# Designing a nanobody against the Prp protease

The target is the ribosomal processing cysteine protease Prp from Lachnobacterium bovis, possibly a single domain of it.

Target sequence: MITTKFYKDKKSRLVGFTFDGHAEFADPGEDVVCAAVSTVVYATENAIDKLTKVRYSCGFKDGYVDLRVDTKCLRGRHDVQLLLRMLELSIIDIKNKYGEDYITISYEEV

Starting nanobody: QVQLVESGGGLVQAGGSLRLSCAASGYTDDNLRMGWYRQAPGKERELVAGISASGGSTYYADSVKGRFTISRDNAKNTVYLQMNSLKPEDTAVYYCAASGFLYGFRLYWGQGTQVTVSS

The predicted pose of the binder on its target:
């Protein structure tokens, strides 16, 4: 199971996320849920990195990604929100398509 | 398959410097997010420094901030860790890591390189 958490600020703007676990219902390389989730997550990070000037930090270890955006700079804020909202929508769609047994989604105010 | 080969470890006196290199090979897409971990005897492996695919964003553990600098040369698919003002506490095996693409959040690991800082 992949446990997803989105972080929001006090104005409900998305400011980060964590993805934790492995959807080990199929062999590596044939796990369509893992492939779908990781592709969207890495595409989102690459877009923030290459297409915006917004600073962010990304912690990672096996089966875990923790990304936080620097919220003190207003430049690029709208672009990052669009990217993070797109990620949120994509994860919800994957969860709805493959079922709640493989992906959980939660939110935390920071 | 991504393969990571670390080099540049060794023995150095406290206050000295070392530069670690991590050459990546075996992938066909753009550069991946990469980082350096270390593991001291009897301790868990810890993230020391990280760098985004473009090199535009970096991360440092508090214990190394101001002393270590991560950088990358994307033309050579190589990531570097410049370690200055080394302390005996920095003694560890240092591992290069890269994020796996398309296979979940799995990491690719190098074999590690020993760094020993003598007092």
């Amino acid at each position: 199971m992949i446990t997803t958490k989105f972080y929001k600020d006090k104005k409900s703007r998305l400011v980060g996320f964590t993805f934790d676990g492995h959807a080990e219902f199929a062999d590596p390389g044939e796990d369509v849920v893992c492939a779908a989730v990781s592709t969207v997550v890495y595409a989102t990070e690459n877009a923030i990195d290459k297409l915006t000037k917004v600073r962010y930090s990304c912690g990672f270890k096996d089966g875990y990604v923790d990304l936080r955006v620097d919220t003190k700079c207003l430049r690029g804020r709208h672009d990052v929100q669009l990217l993070l909202r797109m990620l949120e929508l994509s994860i919800i769609d994957i969860k709805n398509k493959y079922g709640e047994d493989y992906i959980t989604i939660s939110y935390e105010e920071v | 398959q991504v393969q990571l080969v670390e080099s540049g470890g060794g023995l150095v006196q406290a206050g000295g410097s070392l530069r670690l290199s991590c050459a990546a090979s075996g992938y066909t897409d753009d550069n991946l997010r990469m980082g350096w971990y270390r593991q001291a005897p009897g301790k868990e492996r810890e993230l020391v420094a990280g760098i985004s695919a473009s090199g535009g964003s970096t991360y440092y553990a508090d214990s190394v901030k101001g002393r270590f600098t991560i950088s990358r040369d994307n033309a050579k698919n190589t990531v570097y860790l410049q370690m200055n003002s080394l302390k005996p506490e920095d003694t560890a095996v240092y591992y290069c890591a890269a994020s796996g693409f398309l296979y979940g959040f799995r990491l690719y690991w190098g074999q590690g390189t020993q760094v020993t800082v003598s007092s």

The site spans a helical face of the target, including Y42, E45 and D49, and neighboring strands carrying Y56, F60 and V65. The binder approaches with its three CDR loops and some framework. Numbering is sequential along each chain, without an antibody scheme, and every mutation is in the binder. All structures and outcomes here are model predictions, not experimental results.

## Design 1

Would M to L at position 34, S to M at position 99 and F to Y at position 101 tighten or loosen the predicted grip? Neither, likely, so the starting design remains the current lead.

Binder L34 still only grazes target F60, while M99 rests against it. Binder Y101 keeps target Y42 and adds a backbone hydrogen bond to target S38, without evident net benefit.

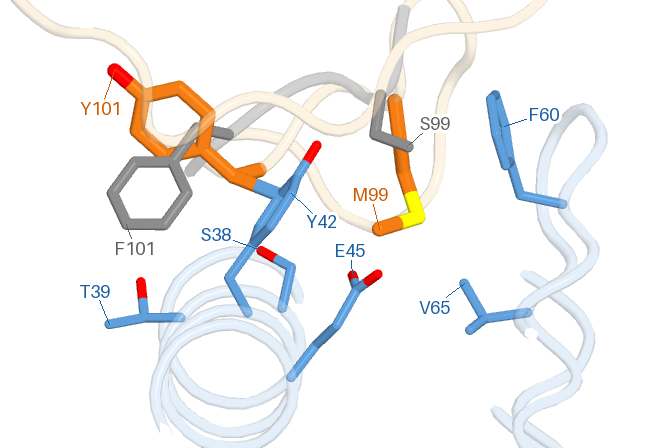
F to Y at position 101 and S to M at position 99 near target Y42 and F60, with old side chains gray, new ones orange and target residues blue. Only one of the repeated predictions is pictured each time, with dashes for its possible hydrogen bonds; the text counts only contacts that most of the models share.

## Design 2

What does R to L at position 33 do to predicted affinity? It raises it, and this design becomes the current lead.

This CDR1 residue gives up a salt bridge with target E45 and now lies against target Y42, E45 and F60. Such aromatic surroundings may suit leucine better than a charge. Binder R106 also gains a hydrogen bond to target H22.

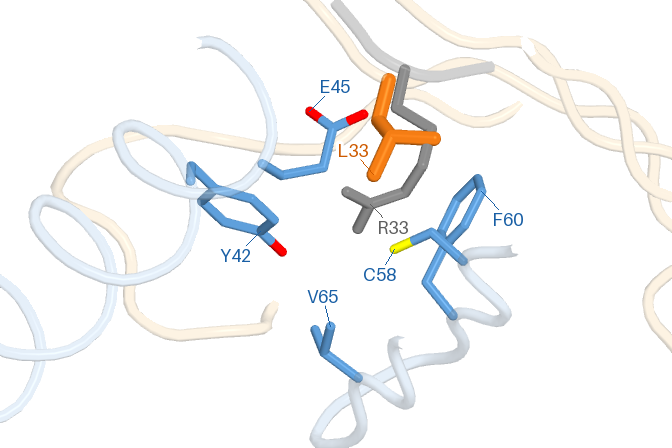
R to L at position 33, with target Y42, E45 and F60.

## Design 3

What happens to modelled affinity when G to N at position 100 is introduced? It rises, and the mutation is kept.

The CDR3 glycine skims target Y42, and asparagine has no lasting partner, so direct contacts do not explain the gain. Replacing flexible glycine may steady the loop. Elsewhere, binder L47 settles against target G59 and F60.

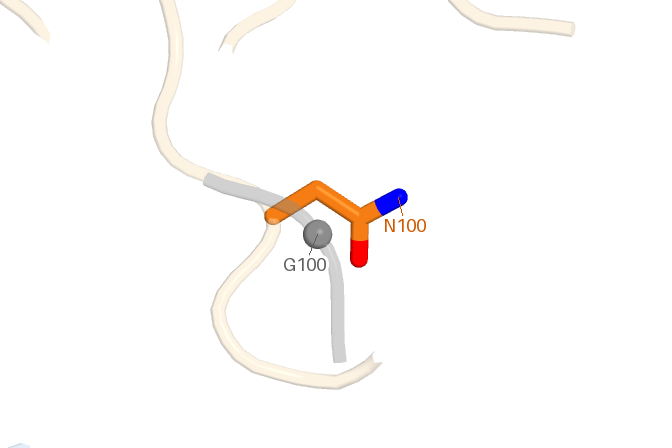
G to N at position 100, with no target residue close enough to draw.

## Design 4

After G to R at position 56, S to N at position 57 and F to W at position 101, how well is the binder expected to bind? Probably better than before, and all three carry forward.

In CDR2, binder R56 hydrogen-bonds to the backbone of target D49, and N57 reaches its side chain while keeping serine's hold on target Y56. In CDR3, W101 stays on target Y42, trading E45 and V65 for T39, A43 and N46. No single mutation can take the credit.

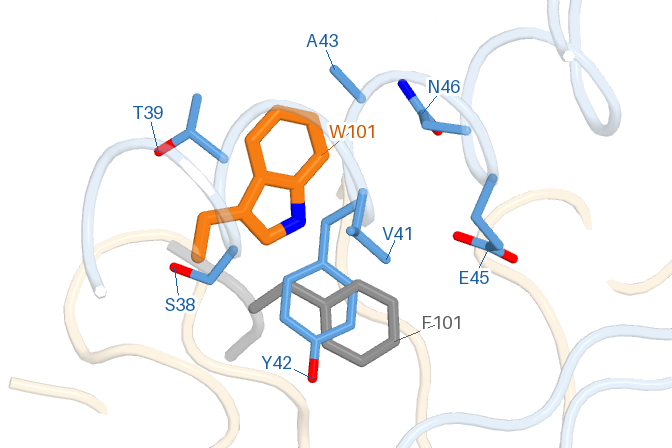
F to W at position 101, with target T39, Y42, A43 and N46.

## Design 5

Where does N to S at position 100 stand against the current lead in predicted binding? About level, so asparagine stays.

Both small polar residues merely brush target Y42, suggesting that the asparagine amide is not essential.

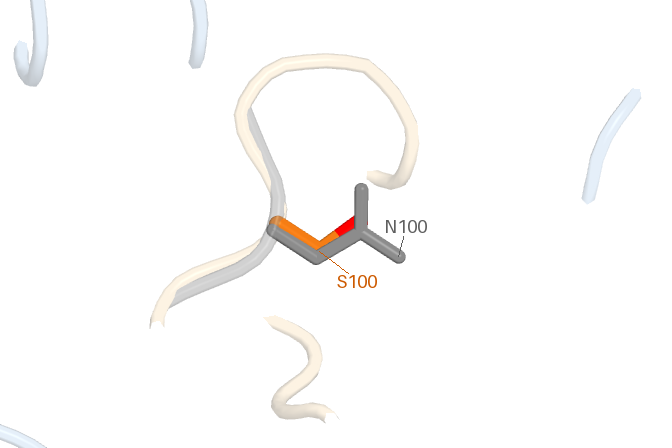
N to S at position 100, with no target residue near enough to show.

## Design 6

Is S to L at position 99 likely to make the binder stickier? Yes, likely stickier, and it joins the current lead.

Serine touches target Y42, whereas leucine meets target F60, plausibly a good match of nonpolar surfaces. Methionine reaches F60 in design 1 without a gain, but with other mutations and a different background.

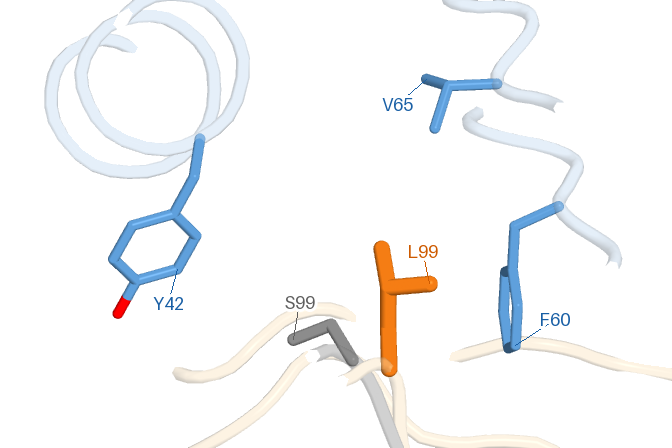
S to L at position 99, with target Y42, F60 and V65.

## Design 7

Would G to R at position 35, S to D at position 54 and N to G at position 57 tighten or loosen the modelled grip? Loosen it greatly, and all are dropped.

The model cannot place this binder reliably, so its contacts are unknown. In the current lead, binder S54 and N57 both hydrogen-bond to target D49. Aspartate could repel that acid, glycine removes a bonding side chain, and arginine might crowd target F60.

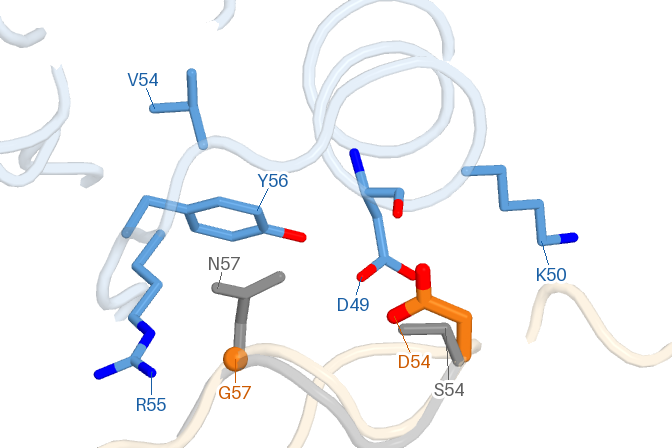
N to G at position 57 and S to D at position 54, laid onto the earlier pose near target D49 and Y56.

## Design 8

What does N to D at position 31 do to predicted affinity? It leaves it about the same, and the current lead stands.

Either CDR1 residue only grazes target Y42, so the new charge seems to have little to act on.

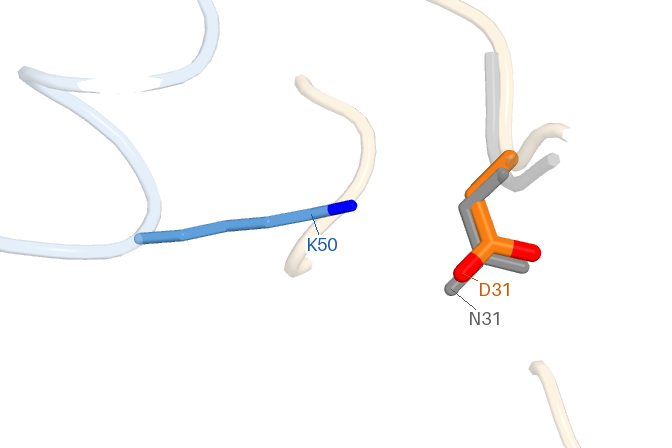
N to D at position 31, with target K50.

## Design 9

What happens to computed affinity with Y to E at position 103? It holds steady, so tyrosine stays.

This CDR3 tyrosine lies against target G29, E30, D31 and A35, while glutamate finds no stable partner. Those contacts seem dispensable, though binder W101 may compensate by shifting toward target V41, E45 and V65.

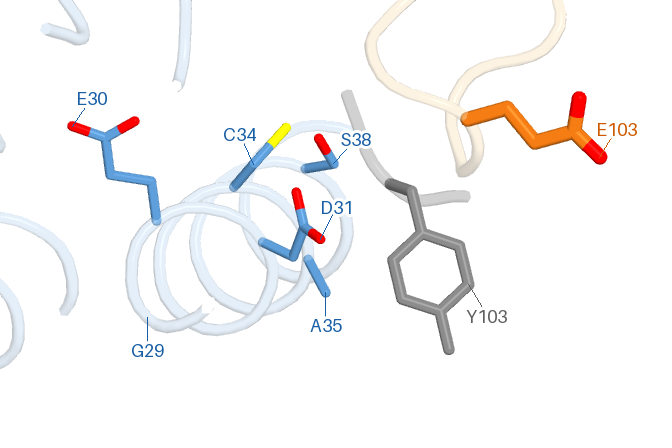
Y to E at position 103, with target G29, E30, D31 and A35.

## Design 10

After A to Y at position 53, how well should the binder bind? Probably about as well as before, so the mutation is set aside.

The CDR2 alanine's backbone hydrogen bond to target D49 gives way to tyrosine leaning on target K50, apparently an even exchange.

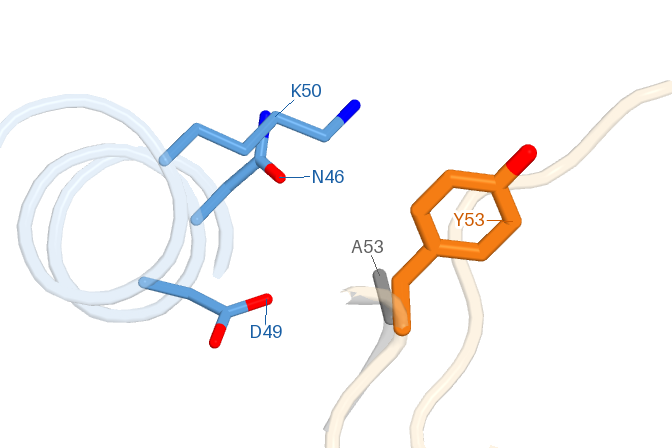
A to Y at position 53, with target D49 and K50.

## Design 11

Where does L to I at position 107 stand in predicted binding? Level with the current lead, which keeps leucine.

Both residues cover target F60 and K61, and isoleucine also touches target D62. Either branched nonpolar shape appears to fit this CDR3 position.

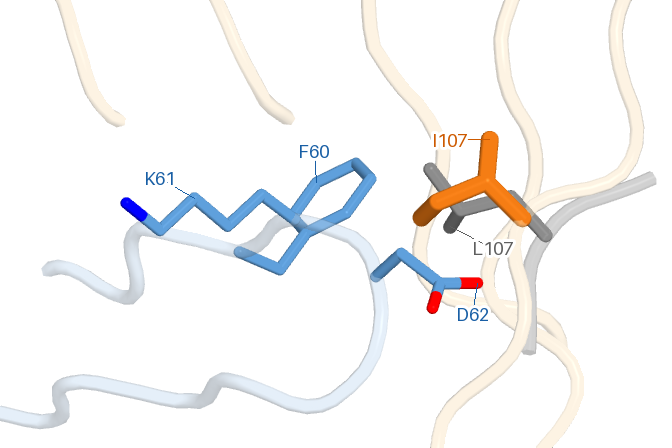
L to I at position 107, with target F60, K61 and D62.

## Design 12

Is A to N at position 53 likely to make the binder stickier? No, likely unchanged, and alanine remains.

Asparagine hydrogen-bonds to target K50, but the backbone bond to target D49 goes. As with tyrosine, reaching the lysine seems to bring no net advantage.

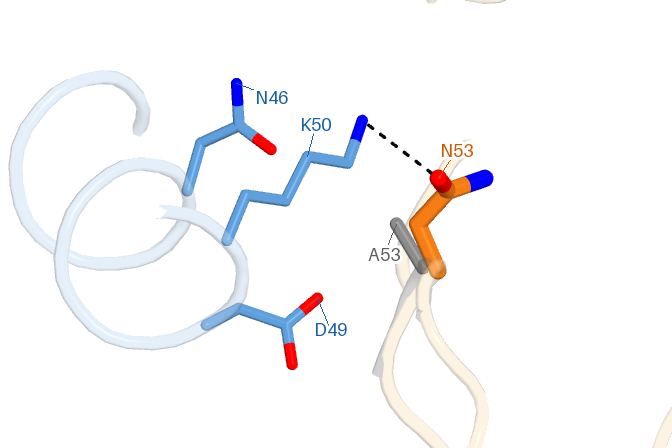
A to N at position 53, with target D49 and K50.

## Design 13

Would M to I at position 34, S to R at position 52 and Y to L at position 103 tighten or loosen the predicted grip? Loosen it sharply, and none is kept.

Binder I34 remains marginal, and L103 loses tyrosine's contacts. Binder R52 replaces a hydrogen bond to target D49 with salt bridges to target E45 and D49, but sits near positive target K50. Binder S54 also loses its backbone bond to D49. Arginine's bulk and charge may disturb CDR2, though this design cannot isolate the cause.

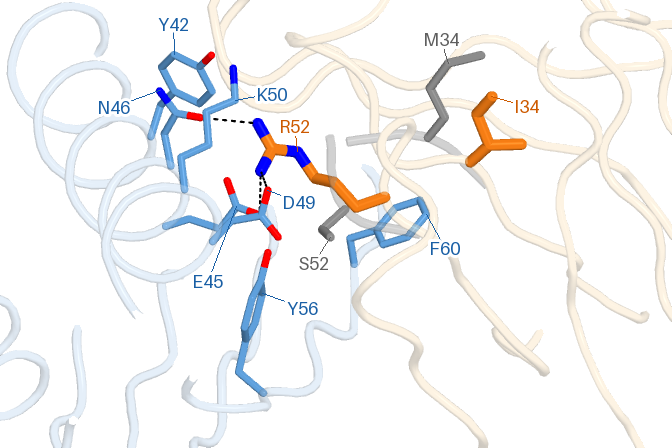
S to R at position 52 and M to I at position 34, with target E45, D49, K50 and F60.

## Design 14

What does W to L at position 101 do to predicted affinity? It reduces it, so tryptophan stays.

Leucine retains target Y42 and the backbone bond to target S38, but loses target T39, and binder Y103 sheds contacts too. A broad ring probably covers this helical face better.

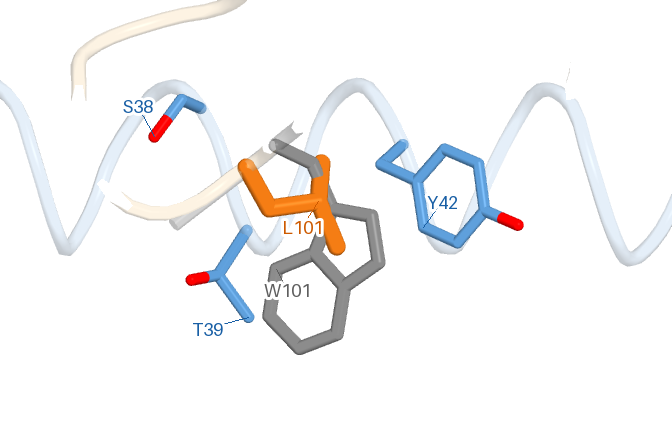
W to L at position 101, with target S38, T39 and Y42.

## Design 15

What happens to modelled affinity with L to F at position 99? It holds steady, and leucine is retained.

Both side chains meet target F60, suggesting that nonpolar contact is enough and a ring adds little.

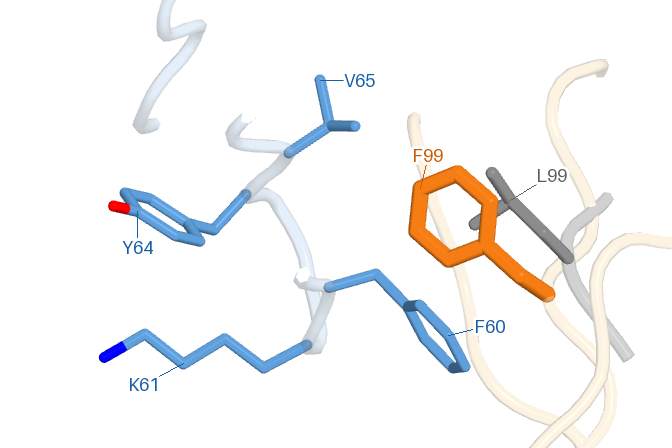
L to F at position 99, with target F60 and V65.

## Design 16

After N to D at position 31, S to D at position 52, N to S at position 100 and Y to R at position 103, how well is the binder expected to bind? Probably better than before, and all four are kept.

Binder D31 now hydrogen-bonds to target Y42. Binder D52 trades serine's bond to target D49 for one to target Y56, despite lying near the acidic E45 and D49. Meanwhile, binder R56 forms a salt bridge with D49. Binder S100 and R103 have no steady partners. The mutations at 31 and 100 are neutral alone, and the source of the gain remains unresolved.

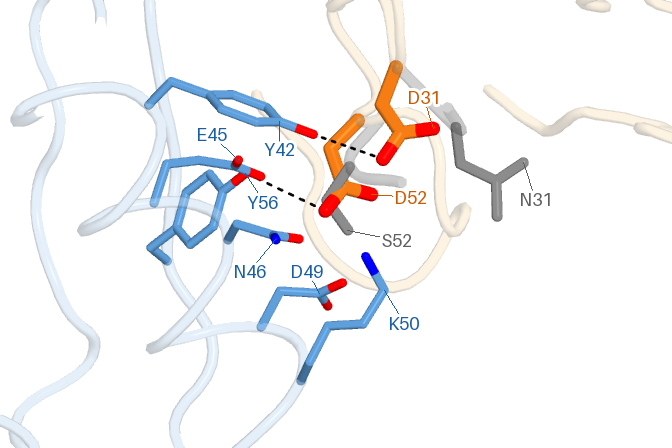
S to D at position 52 and N to D at position 31, with target Y42, E45, D49 and Y56.

## What this target wants

Design 16 is the best overall, with a confidently modelled interface and far better predicted binding than the start.

Its sequence: QVQLVESGGGLVQAGGSLRLSCAASGYTDDDLLMGWYRQAPGKERELVAGIDASGRNTYYADSVKGRFTISRDNAKNTVYLQMNSLKPEDTAVYYCAALSWLRGFRLYWGQGTQVTVSS

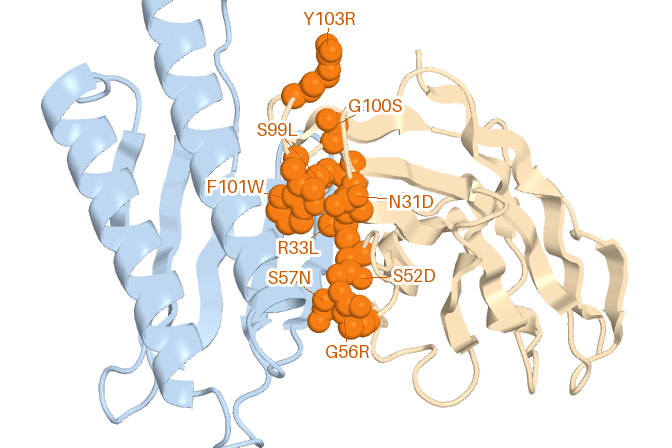
The whole final complex, with the target pale blue, the binder pale orange and side chains that differ from the start as orange spheres.

The predictions favor nonpolar cover for target F60: leucine at binder position 33, leucine or phenylalanine at 99, and leucine or isoleucine at 107. They prefer tryptophan to leucine at 101, beside target Y42. Binder F105, never varied, sits against target F19, V41 and V65.

Around target D49 and Y56, the favored design is polar, with binder D52, S54, R56 and N57, although none is tested alone. Binder position 100 does well with asparagine or serine, while 53 and 103 tolerate the single mutations tried.

The predictions argue against shrinking W101 to leucine, and against the combinations that put arginine at 52 or strip CDR2 of S54 and N57 while adding arginine at 35. Extra salt bridges alone are no guarantee of better predicted binding.